# Mutating an antibody Fv against an antibiotic biosynthesis monooxygenase

The target is an antibiotic biosynthesis monooxygenase from Acidimicrobiia, possibly a single domain of it. The site is a largely nonpolar helical stretch near the C-terminus, with an adjoining loop and strand.

Target sequence: MAESIIVTGVIDIDPDQREAAIAATHTVMEATRAEDGCELYVFSADTADQGRFYVSEQWRDQAAMDAHMASPHLAAFMGAMGEFGVKSASLTKWTGATAEKLM

Starting antibody Fv: VH: QVQLQESGPGLVKPSQTLSLTCSFSGFSLSTKDIAVGWIRQPSGKGLEWLAHIIYNDKTFYNPSLKSRLTISKDTSKNQVSLKITSVTAADTAVYFCARLRRYELLIEDWGQGTLVTVSS VL: DIQMTQSTSSLSASVGDRVTITCRASQDIFIYLSWYQQKPGKAVKLLIYYASTLQSGVPSRFSGSGSGTDYTLTISSLQQEDFATYFCLQNLFGRLTFGQGTKLEIK

Backbone model:
């Protein structure tokens, strides 16, 4: 029986690179959303802190996430983060959670 | 066939500027998804990334050495150059030129390396 | 910056042995780990990337594994030509950091 995996994250980059980072997130989101087992994949830009981004992900199972981690589009995006002047990145994987839909 | 060849001075005196040139063939730096860069290996020590450059002259430097490094390219000559200012004995190393995938930073092709010794 | 540690600097083995070489990262590098082989007088060779993907032309006796902070390179049956120094490299977020290397010597 597969368990859904949730990933949450905060990434800080050079504020001057905000526009380029947004464009890169559109590319990686489009490719990732087409992957088998991707249930949610979204980057959000902070409206006040010009260099801060949030990521929210949901994966059907570990096999789907493993395939994502090995994908060329993710590898290209992770490399491009260096071009955006990454200051910090904090990503957390959550497993074993039980979902209850509220709406 | 991809080939990269380093050339350098062999011997440099302390406080001088070390200059290296990489000449390559089998690819062009006009291609947006590749990079050419420099890695060094001091005697008896591990490998250390120094810098790389991409098609539009954007440069990427190892932060610990950034103030002393300058990388540049000449696309029409298939050459990439590295300068290191104010050298000391700690800069004695074998210097490798390498071709990398721009984003993944996989080092797919390495030159044979050139030894540079910093000595009075 | 992310530090890469190869705790074993040298390792002695015989032809036919199964050999493992380990590399530890100071933080999670999400499988962005590659392995390189260095022999005197020869160009450095990429063996494994994304922790476990074999580079084209590399013999199948080489394999990689790991996730998070702990990674291994395995040679399932050591051959004479495999005596070399092996380096890991992390490349998360556009920064490159090498392990210090593990020299594999003939016993």
């Amino acid at each position: 029986m597969a368990e859904s995996i949730i990933v949450t994250g905060v990434i800080d980059i050079d504020p001057d690179q905000r526009e380029a980072a947004i464009a890169a997130t559109h590319t990686v989101m489009e490719a990732t959303r087409a992957e088998d087992g991707c249930e949610l994949y979204v980057f959000s830009a902070d409206t006040a802190d010009q260099g801060r981004f949030y990521v929210s992900e949901q994966w059907r199972d570990q096999a789907a996430m493993d395939a994502h981690m090995a994908s060329p589009h993710l590898a290209a995006f992770m490399g491009a983060m260096g071009e955006f002047g990454v200051k910090s990145a904090s990503l957390t994987k959550w497993t074993g959670a039980t979902a209850e839909k509220l709406m | 066939q991809v080939q990269l060849q380093e050339s350098g001075p062999g011997l440099v005196k302390p406080s001088q500027t070390l200059s290296l040139t990489c000449s390559f063939s089998g690819f062009s730096l006009s291609t947006k998804d590749i990079a050419v860069g420099w890695i060094r290996q001091p005697s008896g020590k591990g490998l250390e990334w120094l810098a790389h450059i991409i098609y539009n002259d954007k440069t990427f430097y190892n932060p610990s050495l950034k103030s002393r490094l300058t990388i540049s390219k000449d696309t029409s000559k298939n050459q990439v150059s590295l300068k290191i200012t104010s050298v000391t004995a700690a800069d004695t190393a074998v210097y490798f030129c390498a071709r990398l995938r721009r984003y993944e930073l996989l080092i797919e092709d390495w030159g044979q390396g050139t030894l540079v010794t910093v000595s009075s | 910056d992310i530090q890469m540690t190869q705790s074993t600097s040298s390792l002695s083995a015989s032809v036919g042995d199964r050999v493992t070489i380990t590399c530890r990262a100071s933080q999670d590098i999400f499988i962005y780990l590659s392995w390189y082989q260095q022999k005197p007088g020869k160009a450095v060779k990429l063996l494994i990337y994304y922790a476990s993907t074999l580079q084209s032309g590399v013999p199948s006796r080489f394999s990689g594994s790991g996730s998070g902070t702990d990674y291994t390179l395995t040679i399932s049956s050591l051959q004479q030509e495999d005596f070399a120094t092996y380096f890991c490299l992390q490349n998360l977020f556009g920064r490159l950091t090498f392990g210090q290397g593990t020299k594999l010597e003939i016993k």

Numbering runs sequentially along each chain. Every structure and outcome here comes from computation, with no assay behind it. Each design is made from, and compared with, the best design so far.

## Heavy-chain E104W

Introduce heavy-chain E104W in CDR-H3 and the prediction is a large decline in binding. Glu104 has no consistent target contact, and the mutant cannot be placed reliably. Tryptophan may disturb the loop, but the contacts offer no explanation.

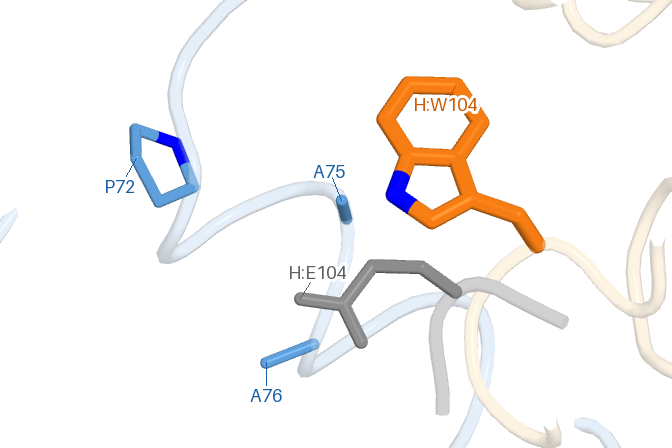
Heavy-chain E104W is shown with target Pro72, Ala75 and Ala76, the old side chain in gray, the new in orange and the target in blue. These views use one predicted model apiece and draw its polar contacts as dashes; the text follows the consensus of the predictions, so the two can differ.

## Light-chain I31F

For light-chain I31F in CDR-L1, predicted binding worsens. Ile31 rests against target Ala70, whereas phenylalanine meets Met69 instead. Light-chain Tyr32 gains a hydrogen bond to the backbone of target Leu74, which apparently does not compensate for a poorer fit of the ring.

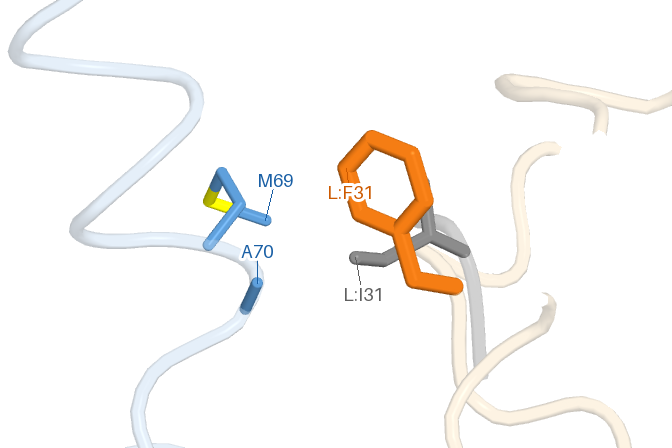
Light-chain I31F is shown with target Met69 and Ala70.

## Heavy-chain Y103F

Heavy-chain Y103F in CDR-H3 leaves the binder about as sticky in the model. Phenylalanine keeps the tyrosine's contacts with target Gly79, Ala80 and Glu83 and adds Ala76. The hydroxyl seems dispensable at this stage, provided a ring covers these small helical residues.

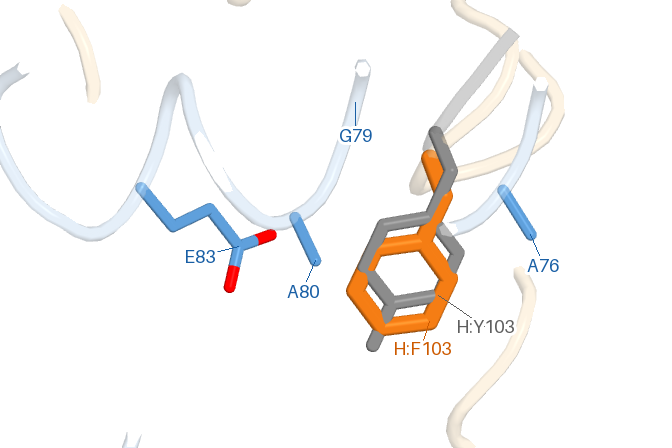
Heavy-chain Y103F is shown with target Ala76, Gly79, Ala80 and Glu83.

## Heavy-chain L106Y and light-chain Y32F

Predicted binding deteriorates after heavy-chain L106Y in CDR-H3 and light-chain Y32F in CDR-L1. Neither residue at 106 engages the target steadily, and Phe32 covers target Ala75 and Met78 as tyrosine does. Light-chain Phe93 loses target Met81, hinting at a shift that cannot be assigned to either mutation.

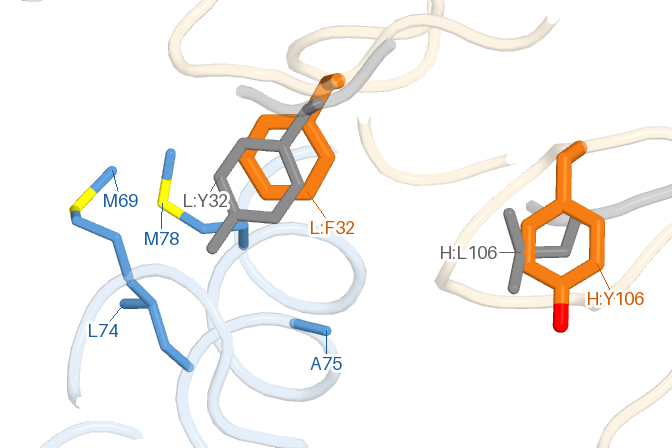
Light-chain Y32F and heavy-chain L106Y are shown with target Met69, Leu74, Ala75 and Met78.

## Heavy-chain Y103S

Introduce heavy-chain Y103S and binding is expected to decline. Serine reaches only target Ala76, giving up Gly79, Ala80 and Glu83. Heavy-chain Leu105 picks up target Met78 and Gly79, and heavy-chain Lys58 settles against Glu83, but these seem poor substitutes for the ring.

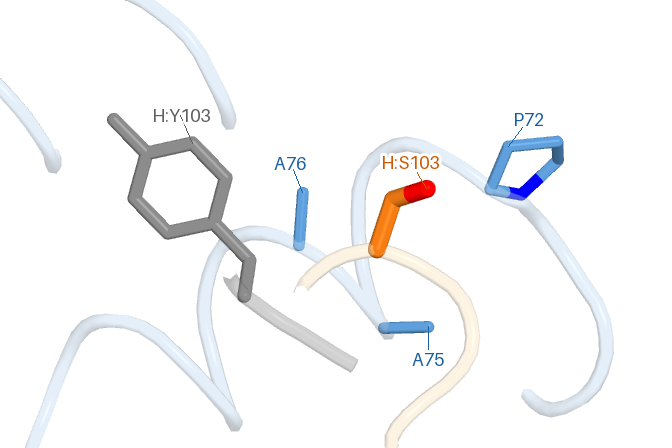
Heavy-chain Y103S is shown with target Pro72, Ala75 and Ala76, the old binder superposed on the new pose.

## Light-chain F30I and Y32W

With light-chain F30I and Y32W, both in CDR-L1, computed binding worsens. Ile30 only grazes target Met69, against which phenylalanine packs, while Trp32 meets the same Ala75 and Met78 as tyrosine. Either isoleucine's branched shape or tryptophan's bulk could be responsible.

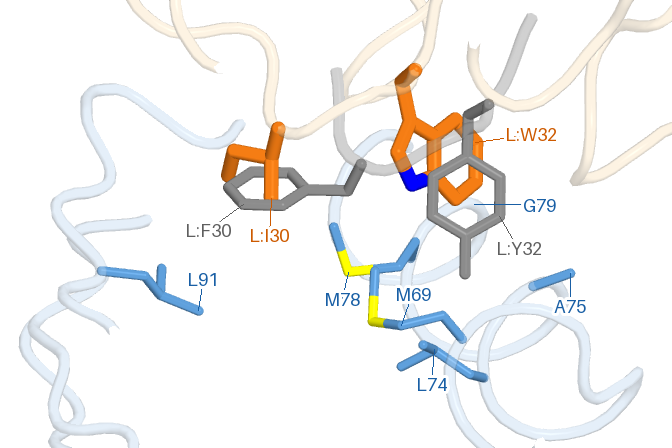
Light-chain F30I and Y32W are shown with target Met69, Leu74, Ala75, Met78 and Leu91.

## Light-chain F30W

Light-chain F30W makes the binder no more or less sticky in the prediction. Tryptophan keeps target Met69 and extends to Met78 and Leu91. This greasy patch appears to accommodate a larger ring without rewarding it.

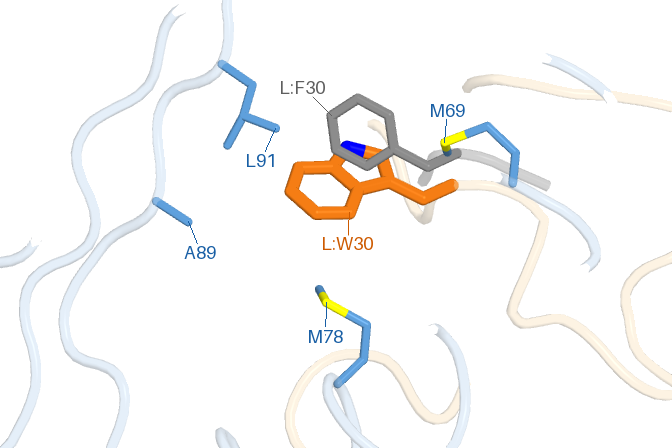
Light-chain F30W is shown with target Met69, Met78, Ala89 and Leu91.

## Heavy-chain R101K and R102Y

Modelled binding deteriorates sharply after heavy-chain R101K and R102Y in CDR-H3. Position 101 has no stable contact either way, but Arg102 forms a salt bridge with target Glu83, which tyrosine merely brushes. Heavy-chain Lys58 loses its hydrogen bond to the Glu83 backbone, and heavy-chain Tyr103 leaves target Gly79 and Ala80. The lost charge pair is the likeliest cause, although it is not tested alone.

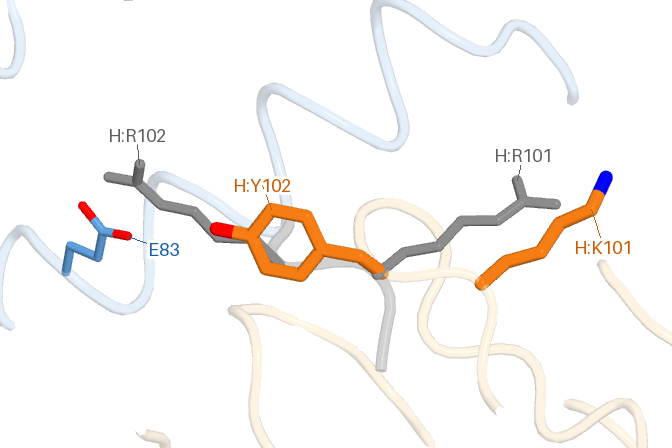
Heavy-chain R101K and R102Y are shown with target Glu83.

## Light-chain Y32L

Introduce light-chain Y32L and predicted binding hardly shifts. Leucine retains target Ala75 and Met78 and gains Gly79, which heavy-chain Tyr103 relinquishes. An aliphatic side chain seems able to cover this nonpolar surface as well as a ring does.

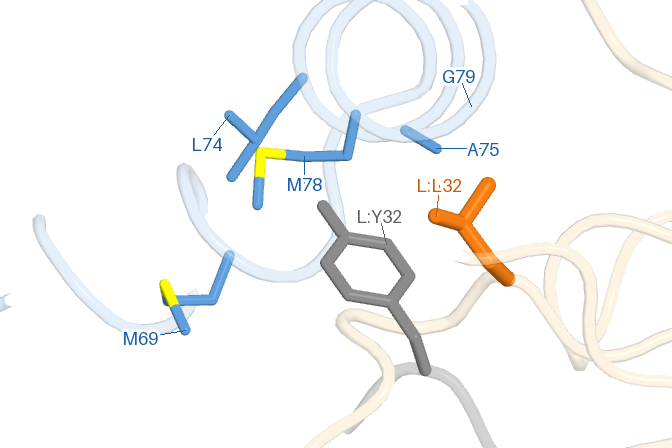
Light-chain Y32L is shown with target Met69, Leu74, Ala75, Met78 and Gly79.

## Light-chain Y50H

For light-chain Y50H in CDR-L2, predicted binding improves. Tyrosine presses on target Ala75, whereas the smaller histidine makes only slight contact. It may let the helix seat more comfortably, though no new contact accounts for the gain. This becomes the best design so far.

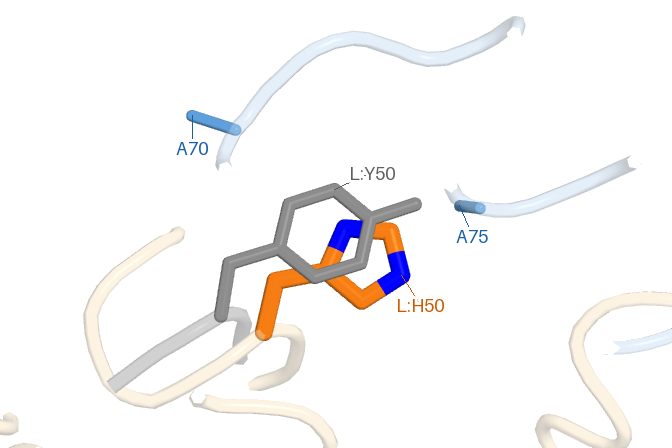
Light-chain Y50H is shown with target Ala70 and Ala75.

## Light-chain F30L and N91M

Light-chain F30L in CDR-L1 and N91M in CDR-L3 render the binder stickier in the model. Leu30 replaces the ring's packing on target Met69 with glancing contacts to Met69 and Met78, and position 91 has no lasting contact before or after.

The heavy chain changes more. Its Lys32 gains a salt bridge with target Glu83, its Arg102 packs against that glutamate, and its Tyr103 forms a backbone hydrogen bond with target Ala76. In exchange, heavy-chain Lys58 loses its hydrogen bond to Glu83, and Tyr103 its packing there. This resettling may explain the result, but neither mutation can be credited alone. Both are carried forward.

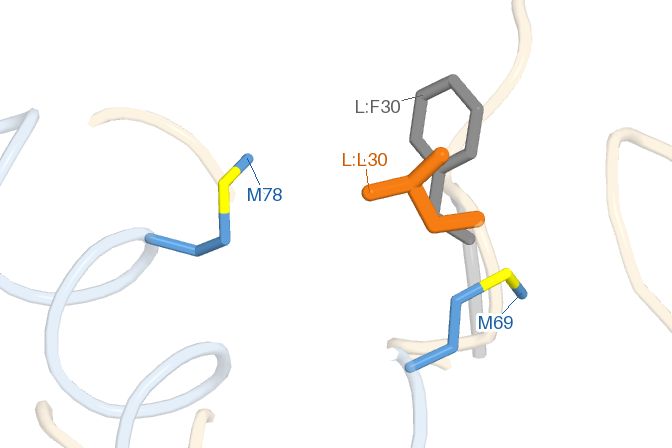
Light-chain F30L is shown with target Met69 and Met78.

## Heavy-chain K32Y and L105Y

Predicted binding deteriorates greatly after heavy-chain K32Y in CDR-H1 and L105Y in CDR-H3, and no trustworthy complex emerges. Tyrosine cannot reproduce Lys32's salt bridge with target Glu83. At 105, where leucine skims target Ala75, Met78 and Gly79, a ring might crowd the helix. Either or both could be at fault.

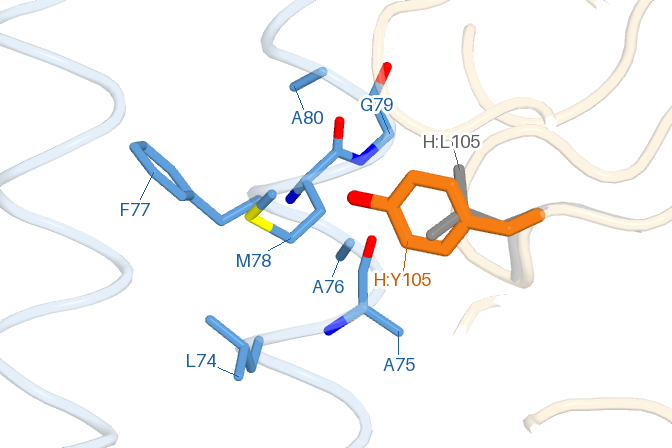
Heavy-chain L105Y is shown with target residues Leu74 to Ala80, the variant superposed on the earlier design's pose.

## Heavy-chain Y103S and light-chain F93W

Introduce heavy-chain Y103S with light-chain F93W in CDR-L3 and a large decline in binding is predicted. Ser103 keeps target Ala76 but loses Gly79, Ala80 and the hydrogen bond that tyrosine now makes to Glu83. Trp93 preserves phenylalanine's contacts with target Met78, Met81, Val86 and Ala89 and adds a backbone hydrogen bond to Met78, while light-chain Tyr32 loses Met78. Serine's earlier result makes it a suspect, without clearing tryptophan.

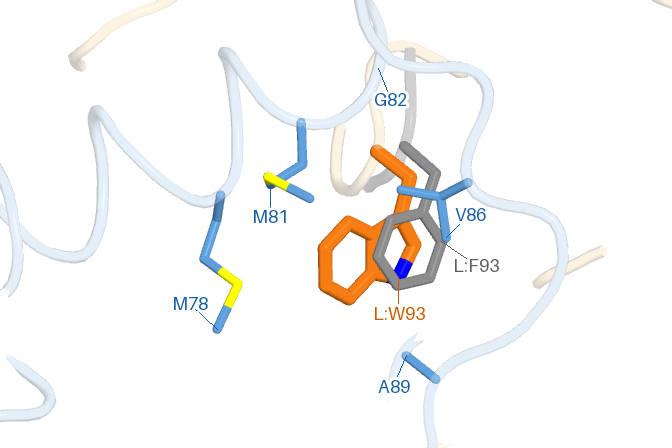
Light-chain F93W is shown with target Met78, Met81, Gly82, Val86 and Ala89.

## Heavy-chain Y103H and light-chain H50D

With heavy-chain Y103H and light-chain H50D, computed binding worsens greatly. Like serine, His103 holds target Ala76 but gives up Gly79, Ala80 and Glu83. Asp50 loses histidine's faint contact with target Ala75, and light-chain Tyr32 again leaves target Met78. Both a smaller, polar ring and a new charge plausibly suit this nonpolar face poorly.

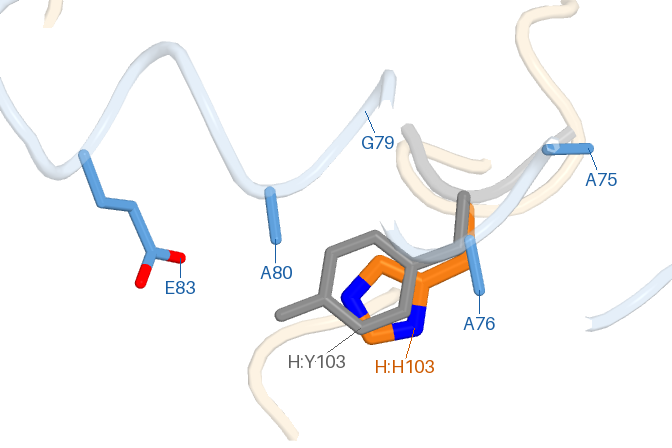
Heavy-chain Y103H is shown with target Ala75, Ala76, Gly79, Ala80 and Glu83.

## Light-chain G94D

Light-chain G94D in CDR-L3 is predicted to make the binder stickier. Glycine scarcely reaches target Gly82, whereas aspartate packs against it and hydrogen-bonds to its backbone, which the absence of a side chain probably leaves accessible. Heavy-chain Arg102 gains a hydrogen bond to the target Gly79 backbone, and light-chain Leu30 closes on target Met69 and Met78, although light-chain Tyr32 loses target Leu74. The mutation is retained.

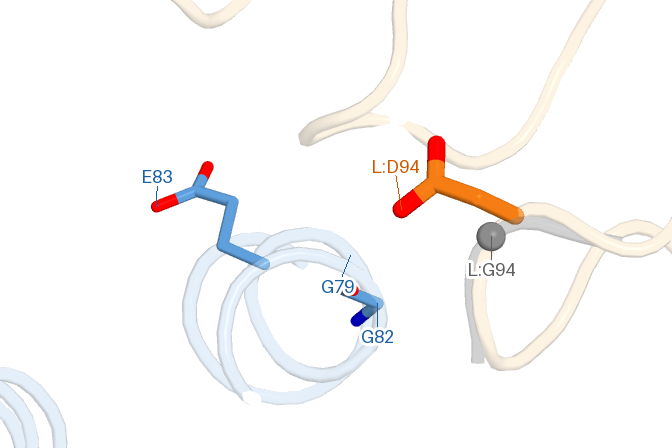
Light-chain G94D is shown with target Gly79, Gly82 and Glu83.

## What the target asks of a binder

The best design overall carries light-chain F30L, Y50H, N91M and G94D. Its interface is modelled with confidence, and its predicted binding is far better than that of the starting antibody.

Final sequence: VH: QVQLQESGPGLVKPSQTLSLTCSFSGFSLSTKDIAVGWIRQPSGKGLEWLAHIIYNDKTFYNPSLKSRLTISKDTSKNQVSLKITSVTAADTAVYFCARLRRYELLIEDWGQGTLVTVSS VL: DIQMTQSTSSLSASVGDRVTITCRASQDILIYLSWYQQKPGKAVKLLIYHASTLQSGVPSRFSGSGSGTDYTLTISSLQQEDFATYFCLQMLFDRLTFGQGTKLEIK

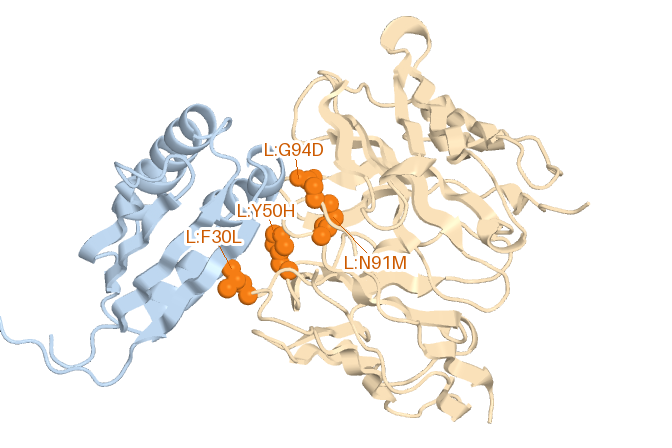
The final complex is shown with the target in pale blue, the binder in pale orange and the side chains that differ from the start as orange spheres.

The predictions favor positive charges at heavy-chain 32 and 102, paired with target Glu83, and tyrosine or phenylalanine at heavy-chain 103, lying across target Ala76, Gly79 and Ala80. On the light chain, they favor nonpolar side chains over the target's methionine-rich surface: Leu30 and Ile31 at Met69, tyrosine or leucine at 32 on Ala75 and Met78, and Phe93 on Met81 and Val86. They also favor light-chain His50 over tyrosine, and light-chain Asp94 against the backbone of target Gly82.

They weigh against serine at heavy-chain 103, tryptophan at heavy-chain 104 and phenylalanine at light-chain 31. Replacing either charge partner of Glu83, or introducing heavy-chain His103 or light-chain Asp50, also looks unfavorable, though that evidence comes only from paired mutations. Extra bulk that merely adds contacts brings no predicted reward at light-chain 30.